Side-chain swaps in a minibinder against an InsJ-like domain

The target was the insertion element IS150 protein InsJ-like helix-turn-helix domain-containing protein.

Target sequence: MPKRSPRDQKAEELKQTGTLNPHADTVTDPLFQQNLFFDPRDLLQARYEMLRRHTAEQMSILEAAAAFGVSRPTFYQAQASFQRSGLAGLLPARRGPKGGHKLSAEVLDYVVSLRESERQLTTVQCVKAIQERFAITVHRRSLERALARRKKKPRQQT

Starting binder sequence: QSETFDAFYDFMMTFIASRLRRELGRLLLIFRAFKEEVRKFPHLSRRDRRRFKKLEKIEKKLKKLQ

Modelled complex:
């Protein structure tokens, strides 16, 4: 007879809604270590508190991102999205179609915007940011090909 | 403890203001967890008791939306 604890029930709900924090095991923030209602598995709550540590408690961006196990690009994306849309901006992007079209225009637009903000980002760092934002795994060579193809513009014809 | 209550209150009010109706179930689960932790507090300040009562009223309204 399977027995589901309230914590297991929440984990399944978070997974089903696409809001399970993939970095839950790397959250070291004291509130999340010491209190049941600060749940590191809850992506929305973790991202909100990460931003609040920076804005309200003077934690540096580097320290806040590290305490919550996210990359700096993910911190900046979360911050900008929160300023624009509030908590809705902290929800993960909708998952793309299975299989053939992981590198949708939405994903590539995100990478381009990251590189506009931080021009030194390596392709490996961009792949990590894609995983964090969209929950998809992409090979770096696939990303490089897609970005190169995207830079070509339609030529004006006669 | 007061710092913890402030952090929870700020999150709850921000969530409520965001009007994320599809996330209402999560909000109520988080509220339930907070109520369990608040029972462990030896004292709440007058301010924090008023905030907690405010949140309980909002919780009642939100449960009607489920």
């Amino acid at each position: 007879m399977p027995k589901r604890s309230p914590r297991d029930q929440k984990a399944e709900e978070l997974k089903q809604t696409g809001t399970l924090n993939p970095h839950a095991d790397t959250v070291t923030d004291p509130l999340f270590q010491q209190n049941l209602f600060f749940d590191p598995r809850d992506l929305l709550q973790a991202r909100y508190e990460m931003l609040r540590r920076h804005t309200a408690e003077q934690m540096s961006i580097l320290e806040a991102a590290a305490a919550f196990g996210v990359s700096r690009p993910t911190f900046y994306q979360a911050q900008a999205s929160f300023q624009r849309s509030g908590l809705a901006g902290l929800l993960p992007a909708r998952r793309g179609p299975k299989g053939g079209h992981k590198l949708s225009a939405e994903v590539l637009d995100y990478v381009v915007s990251l590189r506009e903000s931080e021009r030194q980002l390596t392709t490996v760092q961009c792949v990590k940011a894609i995983q964090e934002r969209f929950a998809i795994t992409v090979h770096r060579r696939s990303l490089e090909r897609a970005l190169a193809r995207r830079k070509k513009k339609p030529r004006q014809q006669t | 403890q007061s710092e913890t209550f402030d952090a929870f209150y700020d999150f709850m009010m921000t969530f409520i203001a965001s009007r994320l109706r599809r996330e209402l179930g999560r909000l109520l689960l988080i509220f339930r967890a907070f109520k369990e932790e608040v029972r462990k507090f030896p004292h709440l300040s007058r301010r924090d008791r008023r905030r907690f009562k405010k949140l309980e009223k909002i919780e009642k309204k939100l449960k009607k939306l489920q």

All structures and binding effects described here were computed, and none was measured.

The first variant put Phe15Ile into the binder, and computed binding went down. In the starting design, Phe15 on helix 1 rested against target Leu44 and Leu87. The isoleucine variant could not be placed reliably, so its contacts were unknown, though a shorter, branched side chain may have struggled to reach both leucines. The starting sequence remained the working design.

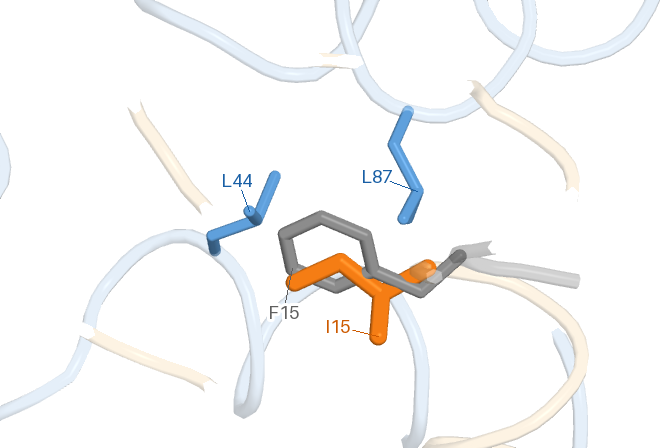
Phe15Ile beside target Leu44 and Leu87, with the old side chain in gray, the new one in orange and target residues in blue. These views use one predicted model apiece and draw its polar contacts as dashes; only those that persist from model to model count as bonds in the text.

Phe11Arg, also on helix 1, was predicted to be very damaging. The phenylalanine had lain against target Gln45 and Tyr48, while the arginine variant gave no trustworthy binding geometry. A plausible reading was that this site suited a nonpolar group and could not repay the cost of burying a charge. Phe11 was kept.

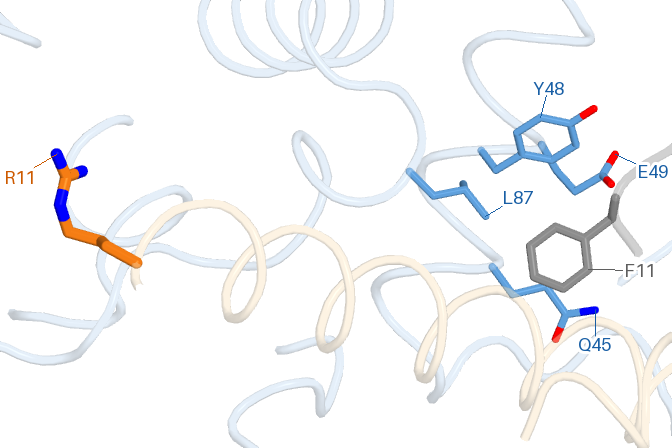
Phe11Arg overlaid on the earlier design's pose, with target Gln45, Tyr48, Glu49 and Leu87.

With Ile30Tyr on helix 2, predicted affinity increased greatly. Isoleucine had only grazed target Lys10, Phe37, Asp42 and Gln45, whereas tyrosine settled against Asp42 and Gln45 and formed a hydrogen bond to Asp42. Its longer reach and hydroxyl group probably suited this polar patch. Helix 1 contacts changed too, with binder Phe11 gaining target Phe37 and Phe38. This variant became the working design.

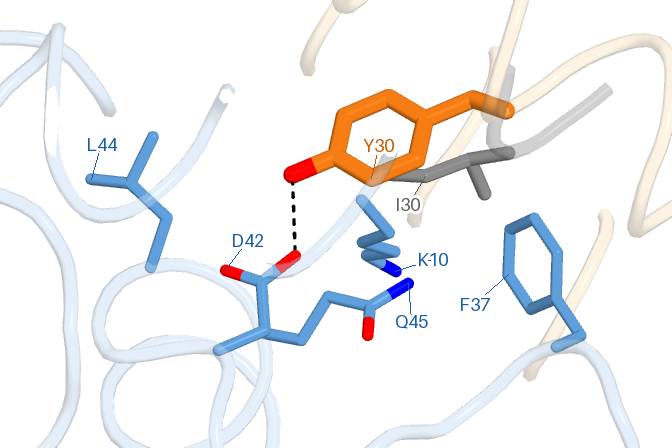
Ile30Tyr among target Lys10, Phe37, Asp42, Leu44 and Gln45.

Phe34Leu left computed binding about the same. Both side chains met target Phe37 from helix 2, suggesting that nonpolar contact was sufficient here without a second aromatic ring. The swap was not carried forward.

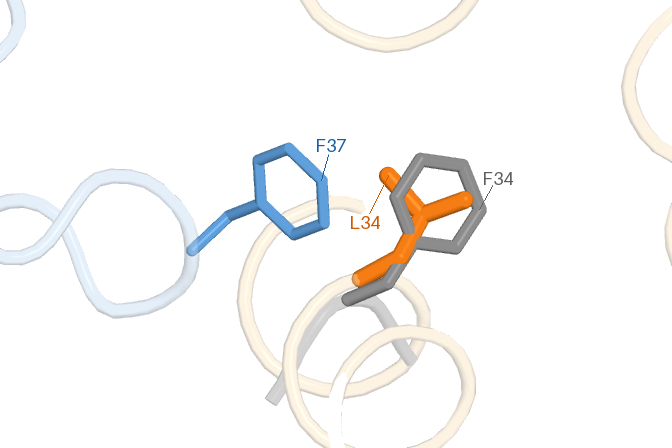
Phe34Leu next to target Phe37.

Glu3Lys+Phe8Met, both on helix 1, made the modelled interaction stronger. Neither residue at position 3 held a lasting contact with the target. The flexible methionine preserved the contacts of Phe8 with target Phe37 and Phe38 but gave up Asn35. Elsewhere, hydrogen bonds appeared from binder Asp10 to target Tyr48 and from binder Lys40 to the backbone of target Gln34. Either a better fit or the altered charge could have contributed, and neither swap was tried alone. Both entered the working design.

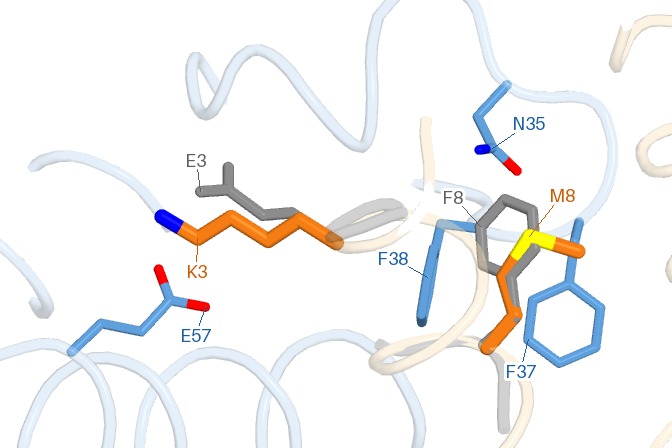
Glu3Lys+Phe8Met with target Asn35, Phe37, Phe38 and Glu57.

Ala7Trp+Met8Leu sent computed binding sharply down. On helix 1, Ala7 had touched target Phe38, and tryptophan extended to Leu31 and Arg52 as well. Leu8 met the same target phenylalanines as Met8. However, binder Thr4 lost target Leu31, and binder Asp10 lost its hydrogen bond to target Tyr48. The bulky indole may have crowded the helix despite its extra contacts, although leucine could have shared the blame. Both swaps were dropped.

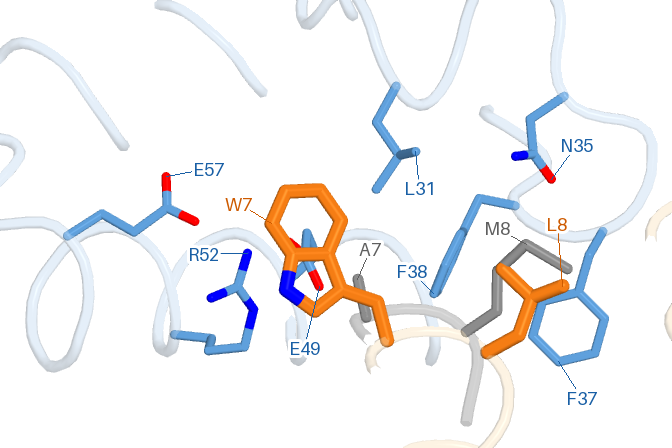
Ala7Trp+Met8Leu with nearby target residues, including Leu31, Phe37, Phe38 and Arg52.

Arg26Leu on helix 2 was predicted to be advantageous. Arginine had made a salt bridge with target Asp42 and hydrogen bonds to Thr17 and Thr19, while leucine retained only a contact with Glu13. That local loss did not explain the gain. Nonpolar packing may have improved elsewhere, since binder Phe11 now reached target Leu87 and binder Leu20 reached target Leu44. Charged groups also pay a price for shedding water, which their bonds do not always recover. Leu26 joined the working design.

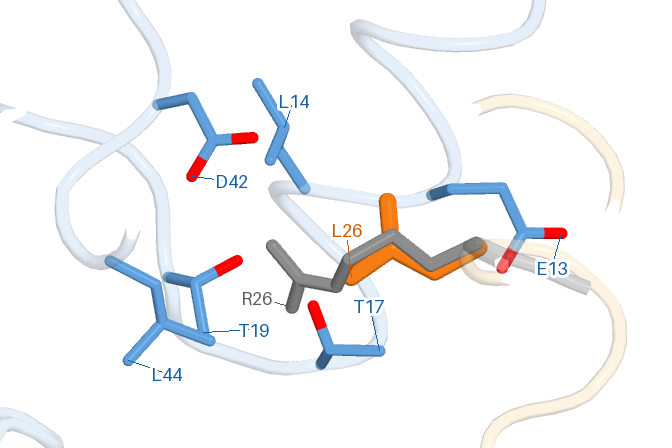
Arg26Leu near target Glu13, Leu14, Thr17, Thr19, Asp42 and Leu44.

Predicted affinity held steady with Leu20Phe, in the loop between helices 1 and 2. The ring kept the leucine's contacts with target Leu44, Leu87 and Ala88 and added Leu91, but binder Phe11 lost its contact with Leu87. This hydrophobic patch seemed to accept extra bulk without rewarding it, and Leu20 stayed.

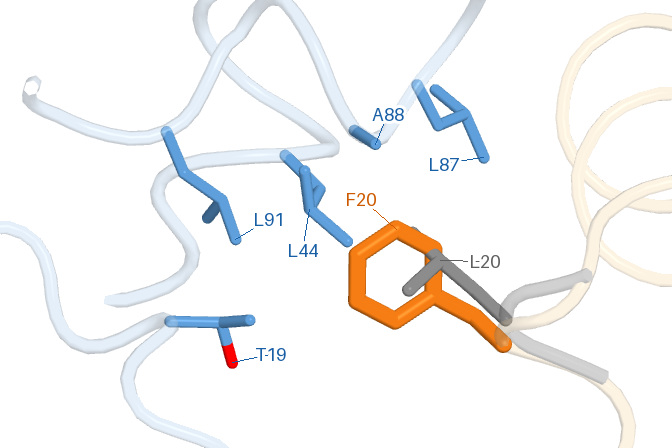
Leu20Phe with target Thr19, Leu44, Leu87, Ala88 and Leu91.

Arg32Lys on helix 2 made no clear difference to the modelled interaction. Arginine had leaned on target Pro6 and hydrogen-bonded to Gln9, whereas lysine merely brushed Pro6. That hydrogen bond therefore appeared to contribute little. The working design was unchanged.

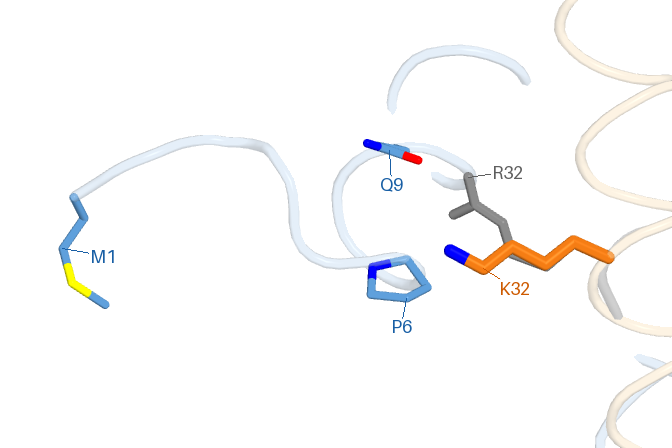
Arg32Lys near target Met1, Pro6 and Gln9.

Asp10Ala+Lys40Arg was predicted to be tolerated, with no gain. On helix 1, alanine gave up most of the aspartate's contact with target Arg52. On helix 2, arginine stayed against target Leu36, as lysine had, and formed a hydrogen bond to the backbone of Gln34. The effects may have been small or may have cancelled, and neither swap was adopted.

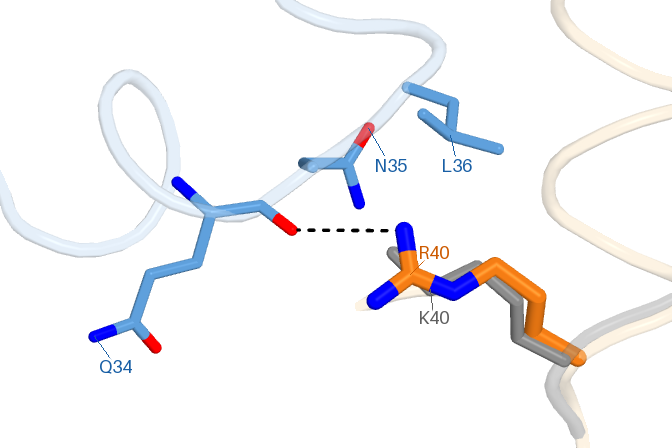
Lys40Arg beside target Gln34, Asn35 and Leu36.

After Glu37Tyr on helix 2, computed binding was essentially unchanged. Glutamate had hydrogen-bonded to target Asn35 and the backbone of Leu36, but tyrosine only skimmed those residues. The bonds to this target loop seemed dispensable, perhaps because water could replace them. Binder Glu37 was retained.

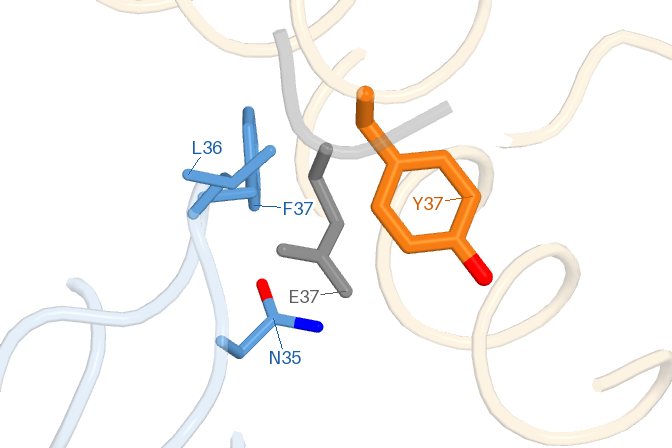
Glu37Tyr alongside target Asn35, Leu36 and Phe37.

Arg19Tyr+Lys57Arg was expected to hurt binding. Arg19, in the binder's loop, had touched target Ala88, while tyrosine found no stable partner. Position 57 on helix 3 had no persistent target contact in either form. Binder Leu20 also lost target Leu44 and Leu87, which suggested a disturbed loop, though the two swaps were not separated. The pair was set aside.

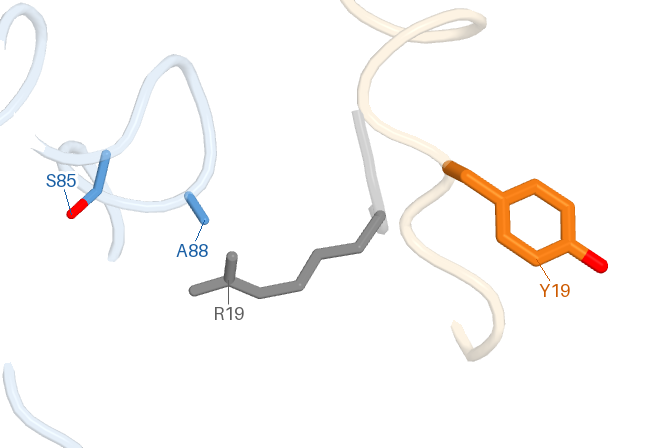
Arg19Tyr near target Ser85 and Ala88.

Phe11Leu+Glu23Lys left predicted affinity about where it was. Leucine maintained contact with target Phe37, Gln45 and Tyr48 but no longer reached Leu44 or Leu87. In the binder's loop, position 23 touched target Thr17 with either charge. At least in this pairing, a sizeable aliphatic side chain could apparently stand in for the ring at position 11. Neither swap was kept.

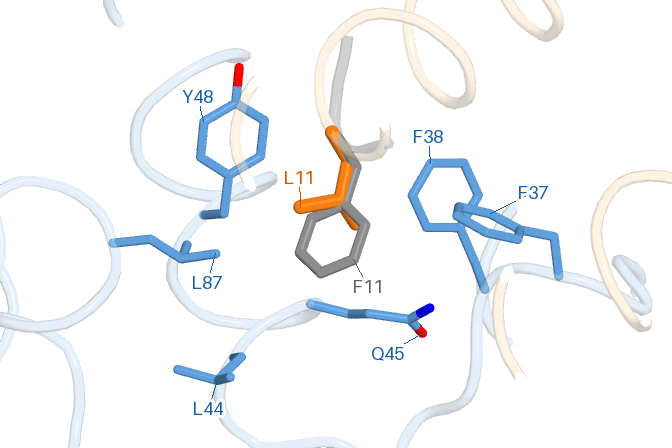
Phe11Leu among target Phe37, Phe38, Leu44, Gln45, Tyr48 and Leu87.

With Phe11Ser, the modelled interaction got weaker. Serine touched only target Phe37, giving up Leu44, Gln45, Tyr48 and Leu87, and binder Thr14 lost target Phe82. Together with the arginine and leucine variants, this suggested that position 11 needed both bulk and nonpolar character. The working design kept its phenylalanine.

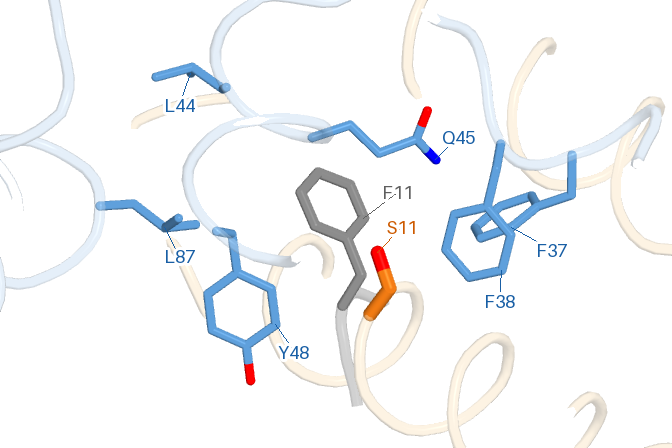
Phe11Ser among target Phe37, Phe38, Leu44, Gln45, Tyr48 and Leu87.

Phe34Ile was predicted to be neutral. Isoleucine lay against target Phe37, just as phenylalanine and leucine had, so this helix 2 position appeared to accept hydrophobic side chains of several shapes. The swap was not taken up.

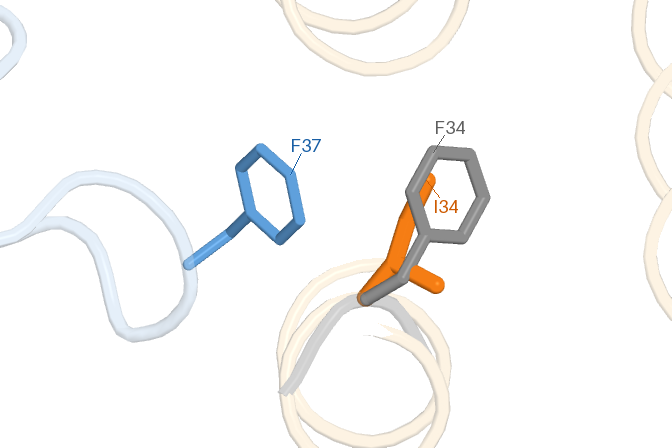
Phe34Ile next to target Phe37.

Gly25Pro+Tyr30Ile had little net effect on computed binding. Proline, near the start of helix 2, made fuller contact with target Glu13 than glycine had. Isoleucine lost the tyrosine's hydrogen bond to target Asp42 and its contact with Gln45, but kept Phe37 and gained Lys10. Given the large predicted benefit of tyrosine earlier, proline or the swaps adopted since may have compensated, although the contacts did not settle this. The working design retained Gly25 and Tyr30.

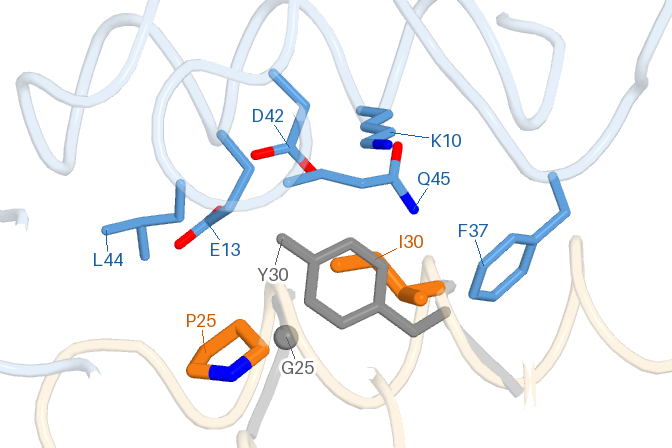
Gly25Pro+Tyr30Ile with target Lys10, Glu13, Phe37, Asp42, Leu44 and Gln45.

For Phe15Tyr+Leu26Ala, predicted affinity decreased. Tyrosine still met target Leu44 and Leu87, and alanine still met target Glu13, adding a hydrogen bond through its own backbone. Binder Phe11, however, lost both of those target leucines. A hydroxyl in the hydrophobic patch, reduced bulk at position 26, or both could have been responsible. The variant was discarded.

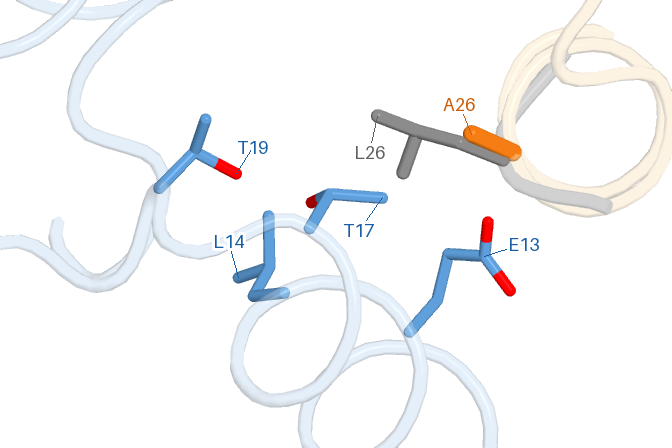
Leu26Ala near target Glu13, Leu14, Thr17 and Thr19.

Gly25Asn left the modelled interaction about as strong as before. Asparagine rested against target Glu13, which glycine had scarcely reached, while binder Arg32 lost its hydrogen bond to target Gln9. Extra contact at this end of helix 2 seemed to offer no net benefit, and glycine stayed.

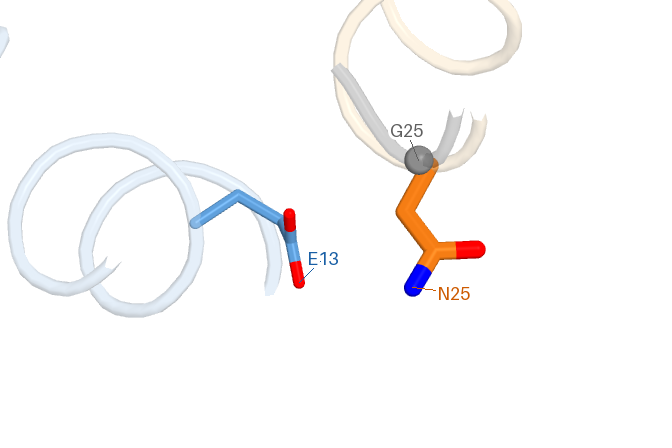
Gly25Asn beside target Glu13.

The best design overall carried Glu3Lys+Phe8Met+Arg26Leu+Ile30Tyr. Its computed binding was far stronger than that of the starting design, and its interface was predicted with confidence.

Final binder sequence: QSKTFDAMYDFMMTFIASRLRRELGLLLLYFRAFKEEVRKFPHLSRRDRRRFKKLEKIEKKLKKLQ

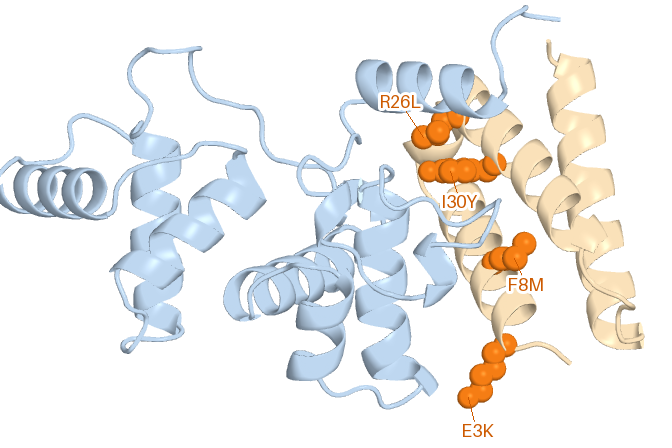
The whole final complex, with the target in pale blue, the binder in pale orange and side chains that differ from the start as orange spheres.

Overall, the predictions favored a binder that covered two largely nonpolar areas of the target. Target Leu44, Tyr48 and Leu87 were covered by binder Phe11, Thr14, Phe15 and Leu20, with Thr14 hydrogen-bonding to the target tyrosine. The preference there was for a large hydrophobic side chain at position 11, phenylalanine at 15, and leucine or phenylalanine at 20. Target Phe37 and Phe38 were covered by binder residues including the small Ala7 and Ala33, the flexible Met8 and Met12, and position 34, where phenylalanine, leucine and isoleucine served about equally.

On binder helix 2, the predictions favored leucine over arginine at position 26 and a tyrosine at 30 reaching target Asp42, although isoleucine was tolerated there alongside Pro25. Hydrogen bonds from binder positions 32 and 37 appeared optional. The swaps to avoid were arginine or serine at position 11 and isoleucine at 15, along with the pairs Ala7Trp+Met8Leu, Arg19Tyr+Lys57Arg and Phe15Tyr+Leu26Ala. Well-fitted nonpolar packing generally seemed to matter more to predicted affinity than simply adding contacts.